Side-chain changes in a minibinder against a DUF1311 domain-containing protein

The site on this target, a DUF1311 domain-containing protein from Pseudomonadota, posed a mixed chemical problem. Its largely helical surface placed methionine, leucine and other nonpolar side chains beside polar and charged ones, so a binder had to cover the former without leaving the latter short of water or partners. All structures and binding outcomes described here were computed rather than measured.

Target sequence: MSKPIRLSFIAFVLYSPFAFAEPLPKSAKEAGARYAQALGAAETCDGLRVGKMAEALKNEFSGNDLKAFNAQAADVYASWQKVKNCSRPLDPNPCRIMIQLSCQSAVSEIGPEGSAIPHLLEIGGH

Starting binder, 63 residues: EPSEDELREAAKYIVELLRYSKKNDELSEEVVREIRKIMKNLGPEERPLFFEYVFEILEELDQ

Co-folded model of the target and the binder:
């Protein structure tokens, strides 16, 4: 019985940072969306700033993957600008709720303990 | 995985619920729960189209 081989395989998987949240076929588009989510949330939400991992994420792509990254990022960022610029002086609740939920989702998904990609967005200070 | 039609219908639903809200503490809380349920089914790739439909409906109501 090769029990030690199974433990080595498990340890390798557990220690591999590349096994985390970026599946290869869709990761460039999803990474672009998450990158723009970080930029948009930092500009829209109080007390948030773009984390160092956002630029590191972008730098992992080149060629056609970078094109897909940038196209998706542009689309998501444009949507954040509409959310940020939402203004309804006589009926403000739709704007406030959309902003609140977008900001909460961003912290939950890409914040310091982000469920999708941590540290794309940071809370407060430097 | 929602289709464009499903996103548009979800956007209509949310805007209608927002318009009927008269008690910001109760109905706003219910609207937040409904939008959060929709957001759970949306990845960051799908949210721009959903918000675009929400904004389209809001602009139509402003006329």
């Amino acid at each position: 019985m090769s029990k030690p081989i199974r433990l080595s395989f498990i340890a390798f998987v557990l220690y591999s940072p590349f096994a985390f949240a970026e599946p290869l076929p869709k990761s460039a588009k999803e990474a672009g969306a998450r990158y723009a989510q970080a930029l948009g949330a930092a500009e829209t939400c109080d007390g948030l700033r773009v984390g160092k991992m956002a630029e590191a994420l972008k730098n992992e792509f080149s060629g056609n993957d970078l094109k897909a990254f940038n196209a998706q990022a542009a689309d998501v960022y444009a949507s954040w600008q509409k959310v940020k610029n939402c203004s309804r002086p006589l009926d403000p609740n739709p704007c406030r709720i959309m902003i609140q939920l977008s900001c909460q989702s961003a912290v939950s998904e890409i914040g310091p303990e982000g469920s999708a990609i941590p540290h794309l967005l940071e809370i407060g200070g430097h | 995985e929602p289709s464009e039609d499903e996103l548009r219908e979800a956007a209509k639903y949310i805007v209608e619920l927002l318009r009927y809200s008269k008690k910001n503490d109760e109905l706003s809380e219910e609207v937040v729960r409904e939008i959060r349920k929709i957001m759970k089914n949306l990845g960051p790739e799908e949210r721009p189209l959903f918000f675009e439909y929400v904004f389209e409906i809001l602009e139509e109501l402003d006329q």

Each trial mutated the best binder so far, called the baseline, and only improvements were carried forward.

Trial 1 changed glutamate 45 to lysine in binder helix 3, where the glutamate touched target Gln72. Benchmarked against the baseline, the variant ranked higher for predicted binding and was kept. Lysine reached target Val76 as well as Gln72, and binder Pro48 gained target Trp80, suggesting that the longer side chain improved local packing.

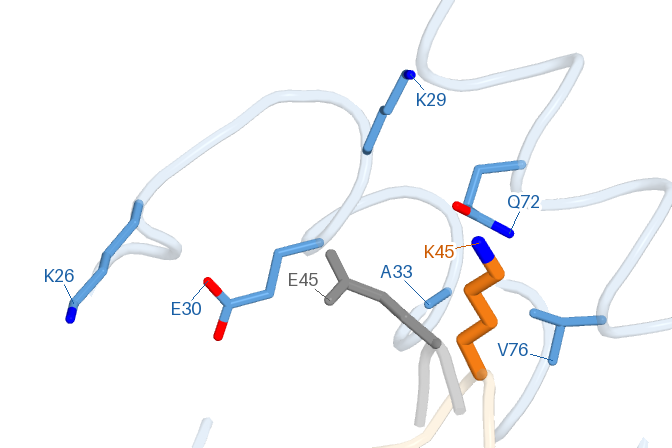
Glutamate 45 (old side chain, gray) to lysine (new, orange), with target residues (blue) including Gln72 and Val76. These views use one predicted model apiece and draw its polar contacts as dashes; the text counts only contacts that most of the models share.

Trial 2 changed leucine 49 to phenylalanine in helix 3, where the leucine grazed target Ser79. The mutation was predicted to disfavor binding. The ring found no stable partner and binder Pro48 lost target Trp80, so the added bulk may have unsettled its neighbors.

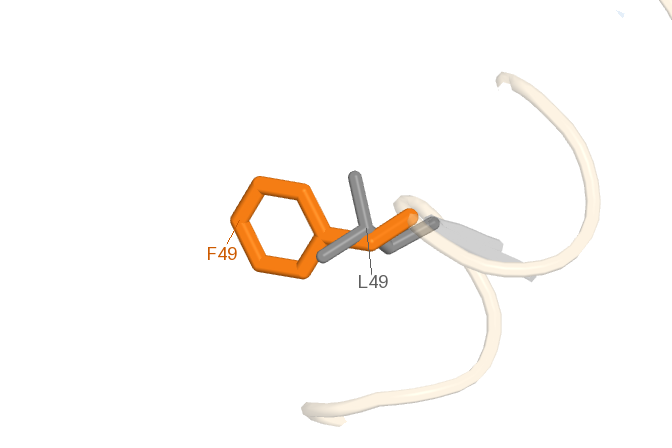
Leucine 49 to phenylalanine, with the old binder overlaid on the new pose.

Trial 3 changed isoleucine 35 to leucine in helix 2, which rested here on target Met98 and Leu101. This amounted to a downgrade in modelled binding. Leucine retained only Leu101, implying that branching mattered even at equal size.

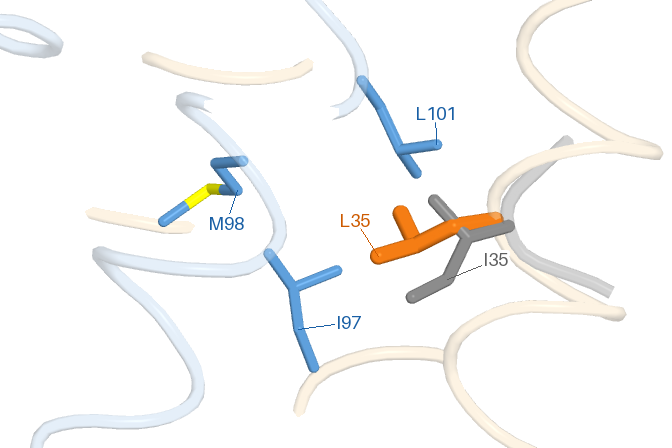
Isoleucine 35 to leucine, with target Ile97, Met98 and Leu101.

Trial 4 changed glutamate 52 to glutamine in helix 3. The glutamate had a hydrogen bond to target Ser79 and a salt bridge to target Lys82. Predicted engagement of the target waned. The neutral amide preserved the hydrogen bond and packing but not the salt bridge, the likely source of the loss.

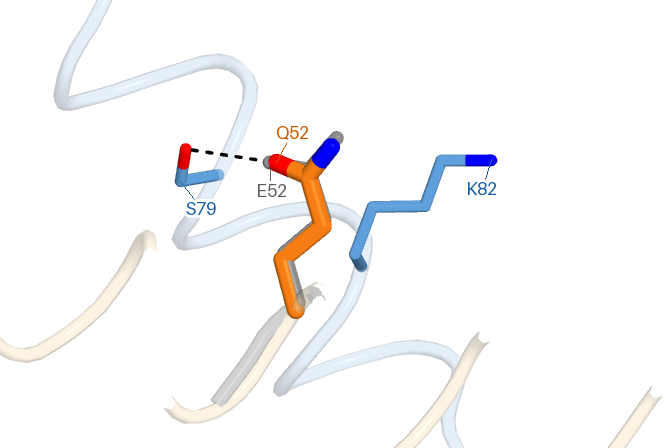
Glutamate 52 to glutamine, with target Ser79 and Lys82 and the old binder overlaid on the new pose.

Trial 5 changed arginine 36 to glutamine in helix 2. The arginine lay against target Leu101 and hydrogen-bonded to target Gln104. The mutation lowered predicted affinity. Glutamine kept the packing but lost the bond, perhaps for lack of reach, and new backbone hydrogen bonds elsewhere did not compensate.

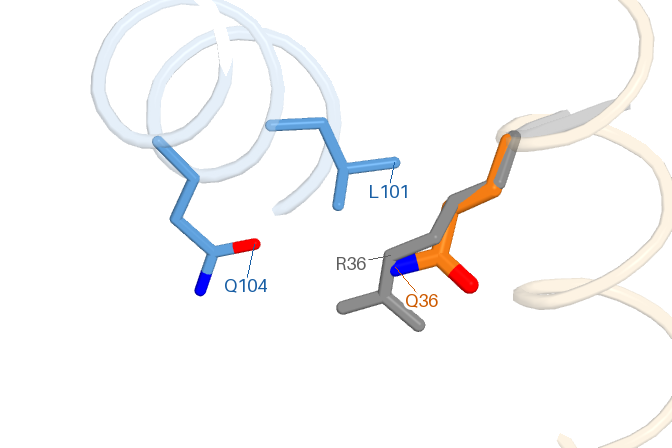
Arginine 36 to glutamine, with target Leu101 and Gln104.

Trial 6 changed glutamate 59 to aspartate in helix 3, at a marginal contact with target Arg88. The variant ranked about level with the baseline for predicted binding and was not kept. Aspartate formed a salt bridge with Arg88, but such pairs can yield little when water competes for the charges.

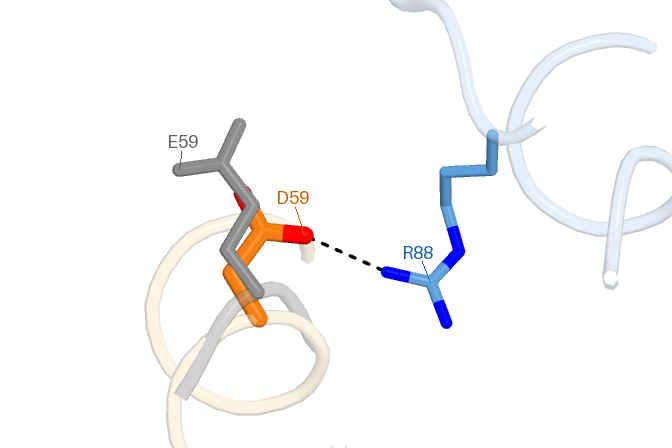
Glutamate 59 to aspartate, with target Arg88.

Trial 7 changed leucine 58 to alanine in helix 3. The leucine leaned on target Arg88 and Pro94, and its backbone hydrogen-bonded to Arg88. The mutation disfavored modelled binding. Alanine only brushed Arg88, probably being too small to cover this patch.

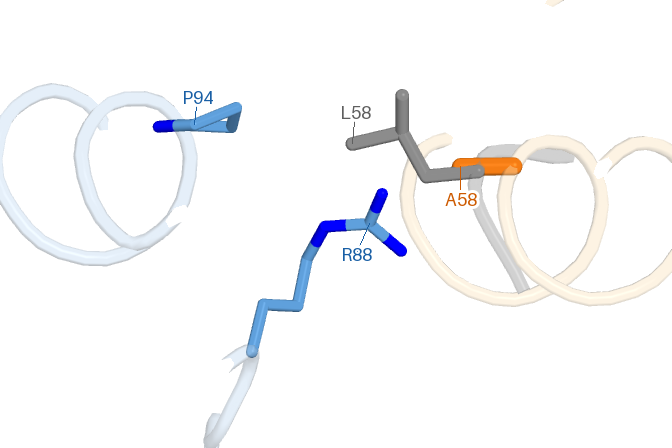
Leucine 58 to alanine, with target Arg88 and Pro94.

Trial 8 combined lysine 45 to leucine with leucine 58 to glutamate. In helix 3, the lysine touched target Gln72 and Val76, and the leucine target Arg88 and Pro94. The pair was a large downgrade in predicted binding. No reliable pose emerged, so contacts could not explain the result, and neither mutation could be blamed alone.

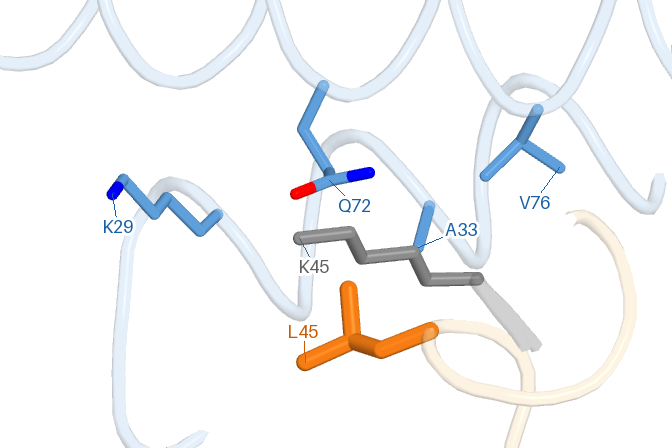
Lysine 45 to leucine, with target Lys29, Ala33, Gln72 and Val76.

Trial 9 changed proline 44 to tryptophan in the loop before helix 3, where proline sat against target Ala33 and Arg34. Computed engagement weakened. Tryptophan spread over target Lys29, Glu30, Ala33 and Gln72, but binder Ile35 lost target Met98 and binder Met39 lost target Leu101. The large ring may have gained peripheral contact at the expense of central packing.

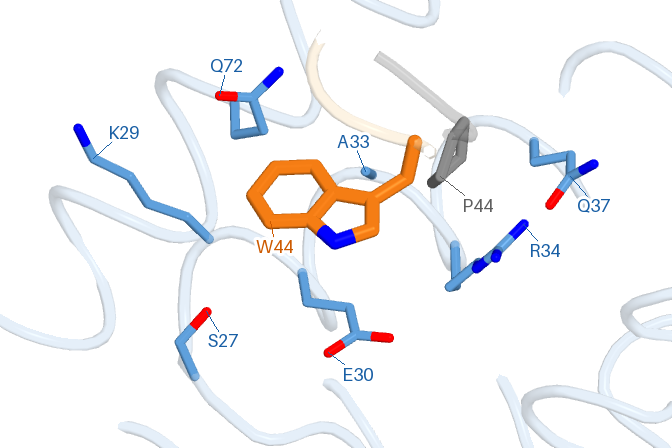
Proline 44 to tryptophan, with target residues including Lys29, Glu30, Ala33, Arg34 and Gln72.

Trial 10 changed phenylalanine 51 to histidine in helix 3, where the phenyl ring met target Val83, Met98 and Ser102. The mutation raised predicted affinity and entered the baseline. Histidine contacted target Val83, Cys86, Met98 and Ile99, amid gains and losses elsewhere. A smaller, more polar ring plausibly suited a nonpolar patch bordered by serine.

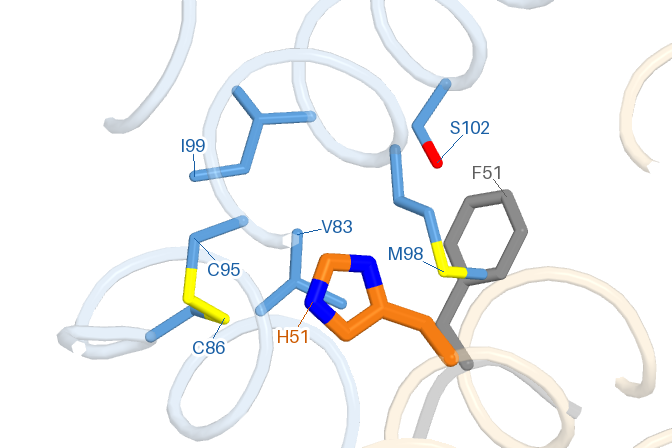
Phenylalanine 51 to histidine, with target residues including Val83, Cys86, Met98, Ile99 and Ser102.

Trial 11 changed phenylalanine 55 to valine in helix 3, replacing a ring that touched target Cys86, Arg88, Pro94, Cys95 and Met98. The variant ranked above the baseline for predicted binding and replaced it. Valine kept only Cys86, while binder Leu58 regained target Pro94 and binder Arg47 reached target Ser102. Less bulk may have let the helix settle better.

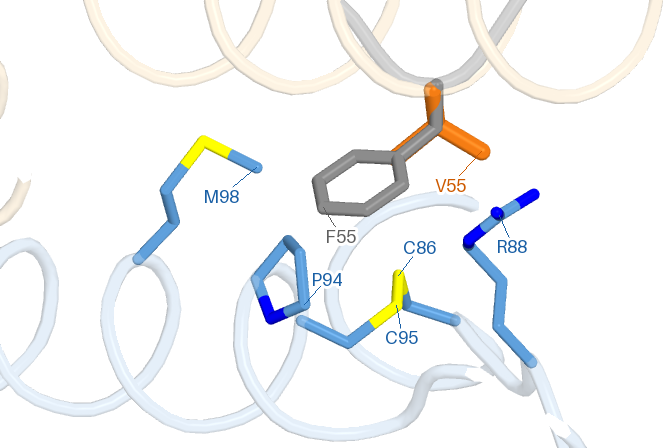
Phenylalanine 55 to valine, with target Cys86, Arg88, Pro94, Cys95 and Met98.

Trial 12 changed leucine 42 to phenylalanine at a loop position that scarcely reached target Glu109. The mutation was predicted to disfavor binding. The ring made no lasting contact with the target, and the contacts offered no clear explanation.

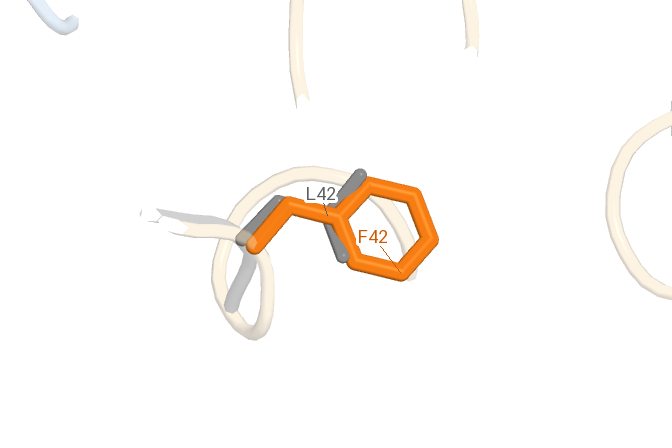
Leucine 42 to phenylalanine, with no target residue near enough to show.

Trial 13 paired glutamate 29 to aspartate with proline 44 to valine. The glutamate, in helix 2, had no regular partner, whereas the loop proline touched target Ala33, Arg34 and Gln37. The result was a large downgrade in modelled binding. The binder adopted a different pose in which neither new residue held the target. Losing proline's rigidity was a possible cause, though the trial did not isolate it.

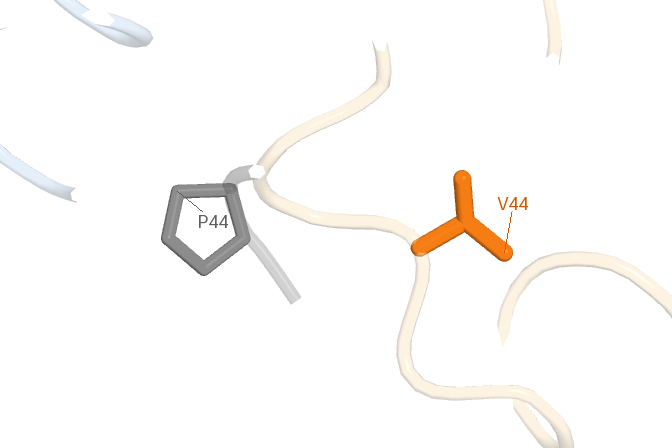
Proline 44 to valine, with the old binder overlaid on the new pose.

Trial 14 changed proline 48 to alanine and glutamate 52 to alanine in helix 3. The proline rested on target Ser79 and Trp80, and the glutamate bonded with target Ser79 and Lys82. Predicted engagement fell sharply. Binder Ala48 only skimmed target Val76 and Ser79, while binder Ala52 touched Ser79 and Lys82 without polar bonds. Losing ring packing and polar bonds together probably loosened this stretch.

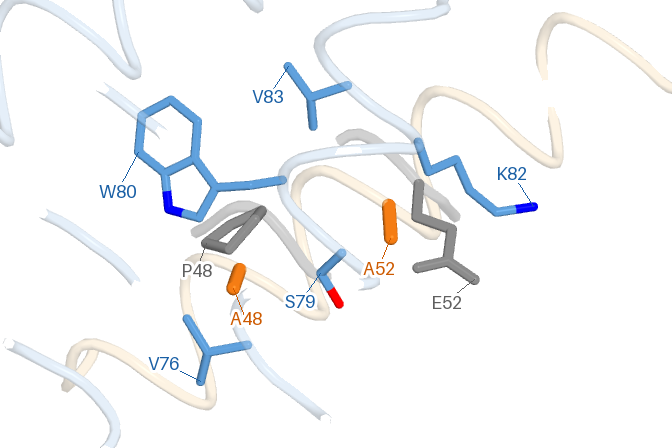
Proline 48 and glutamate 52 to alanine, with target Val76, Ser79, Trp80, Lys82 and Val83.

Trial 15 combined serine 28 to leucine with glutamate 52 to alanine. The serine, in helix 2, lacked a stable target contact, and the glutamate bonded with target Ser79 and Lys82. Together the mutations raised predicted affinity, and both were kept. Binder Leu28 met target Ile97, binder Val32 gained target Leu101, and the alanine again made only packing contacts. New nonpolar coverage may have outweighed the lost salt bridge, but neither mutation was tested alone.

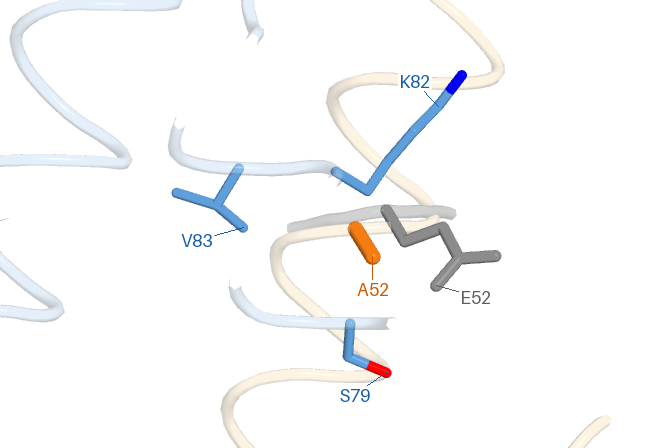
Glutamate 52 to alanine, with target Ser79, Lys82 and Val83.

Trial 16 changed leucine 18 to phenylalanine in helix 1, where the leucine touched target Pro94. The variant ranked roughly equal to the baseline for predicted binding and was set aside. The ring added target Ile97 and Met98, perhaps to little effect because other binder residues already covered them.

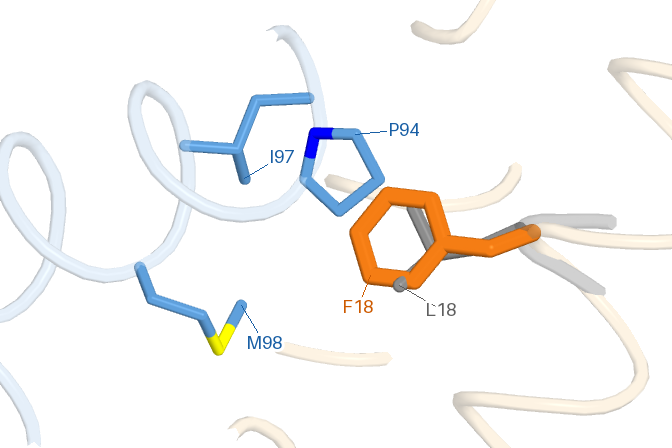
Leucine 18 to phenylalanine, with target Pro94, Ile97 and Met98.

Trial 17 changed glutamate 56 to aspartate in helix 3, at a faint contact with target Lys82. The mutation had an essentially neutral influence on predicted binding and was not kept. Aspartate formed a salt bridge with Lys82, possibly offset by binder His51 losing its packing against target Ser102.

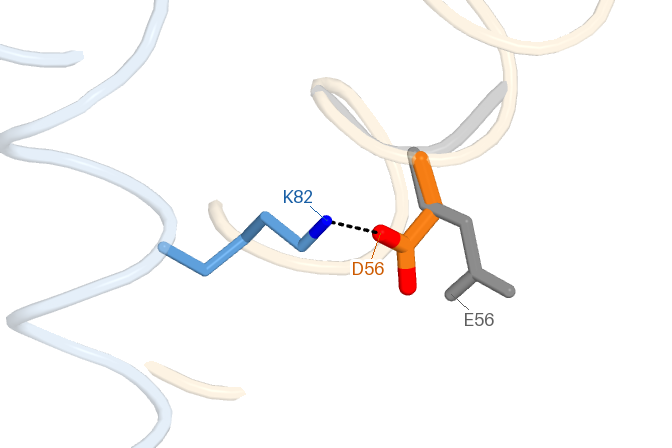
Glutamate 56 to aspartate, with target Lys82.

The best design was the baseline set in trial 15, carrying serine 28 to leucine, glutamate 45 to lysine, phenylalanine 51 to histidine, glutamate 52 to alanine and phenylalanine 55 to valine. It ranked far above the starting binder for predicted binding, and its interface was modelled with confidence.

Final binder: EPSEDELREAAKYIVELLRYSKKNDELLEEVVREIRKIMKNLGPKERPLFHAYVVEILEELDQ

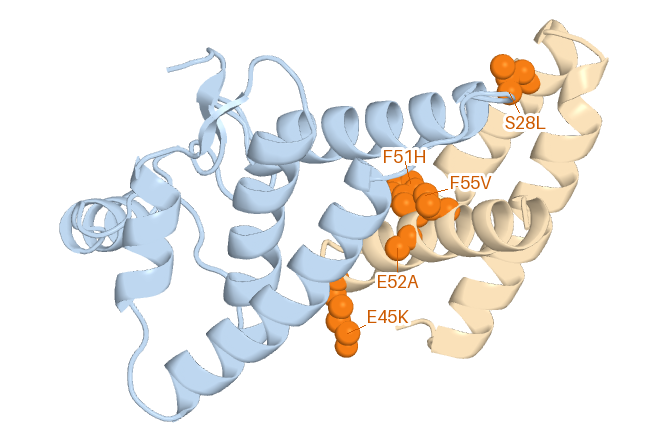
The final complex, with the target pale blue, the binder pale orange and the side chains that differ from the start as orange spheres.

The predictions favored a binder that covered target Pro94, Ile97, Met98 and Leu101 with aliphatic side chains. Binder Ile35 and Leu58 were supported by single mutations, and binder Leu18, Leu28, Val32, Met39 and Val54 completed that surface. Histidine at binder position 51, hydrogen-bonded to target Ser102 in the final model, and valine at 55 were each preferred to phenylalanine. Long, basic side chains suited position 36, beside target Gln104, and position 45, beside target Gln72 and Val76. Proline was favored at 44, against target Ala33 and Arg34, and probably at 48, against target Trp80, although that position was changed only in a pair.

The predictions argued against large rings at binder positions 42, 44 and 49, against trimming position 58, and against removing the charge at 52 without a compensating gain. The final binder held salt bridges from its Arg47, Glu59 and Asp62 to target Glu109, Lys82 and Arg88, respectively, but new ones from aspartate at 56 or 59 brought no predicted benefit. Overall, the models favored side chains that fitted the site over those that simply touched more of it.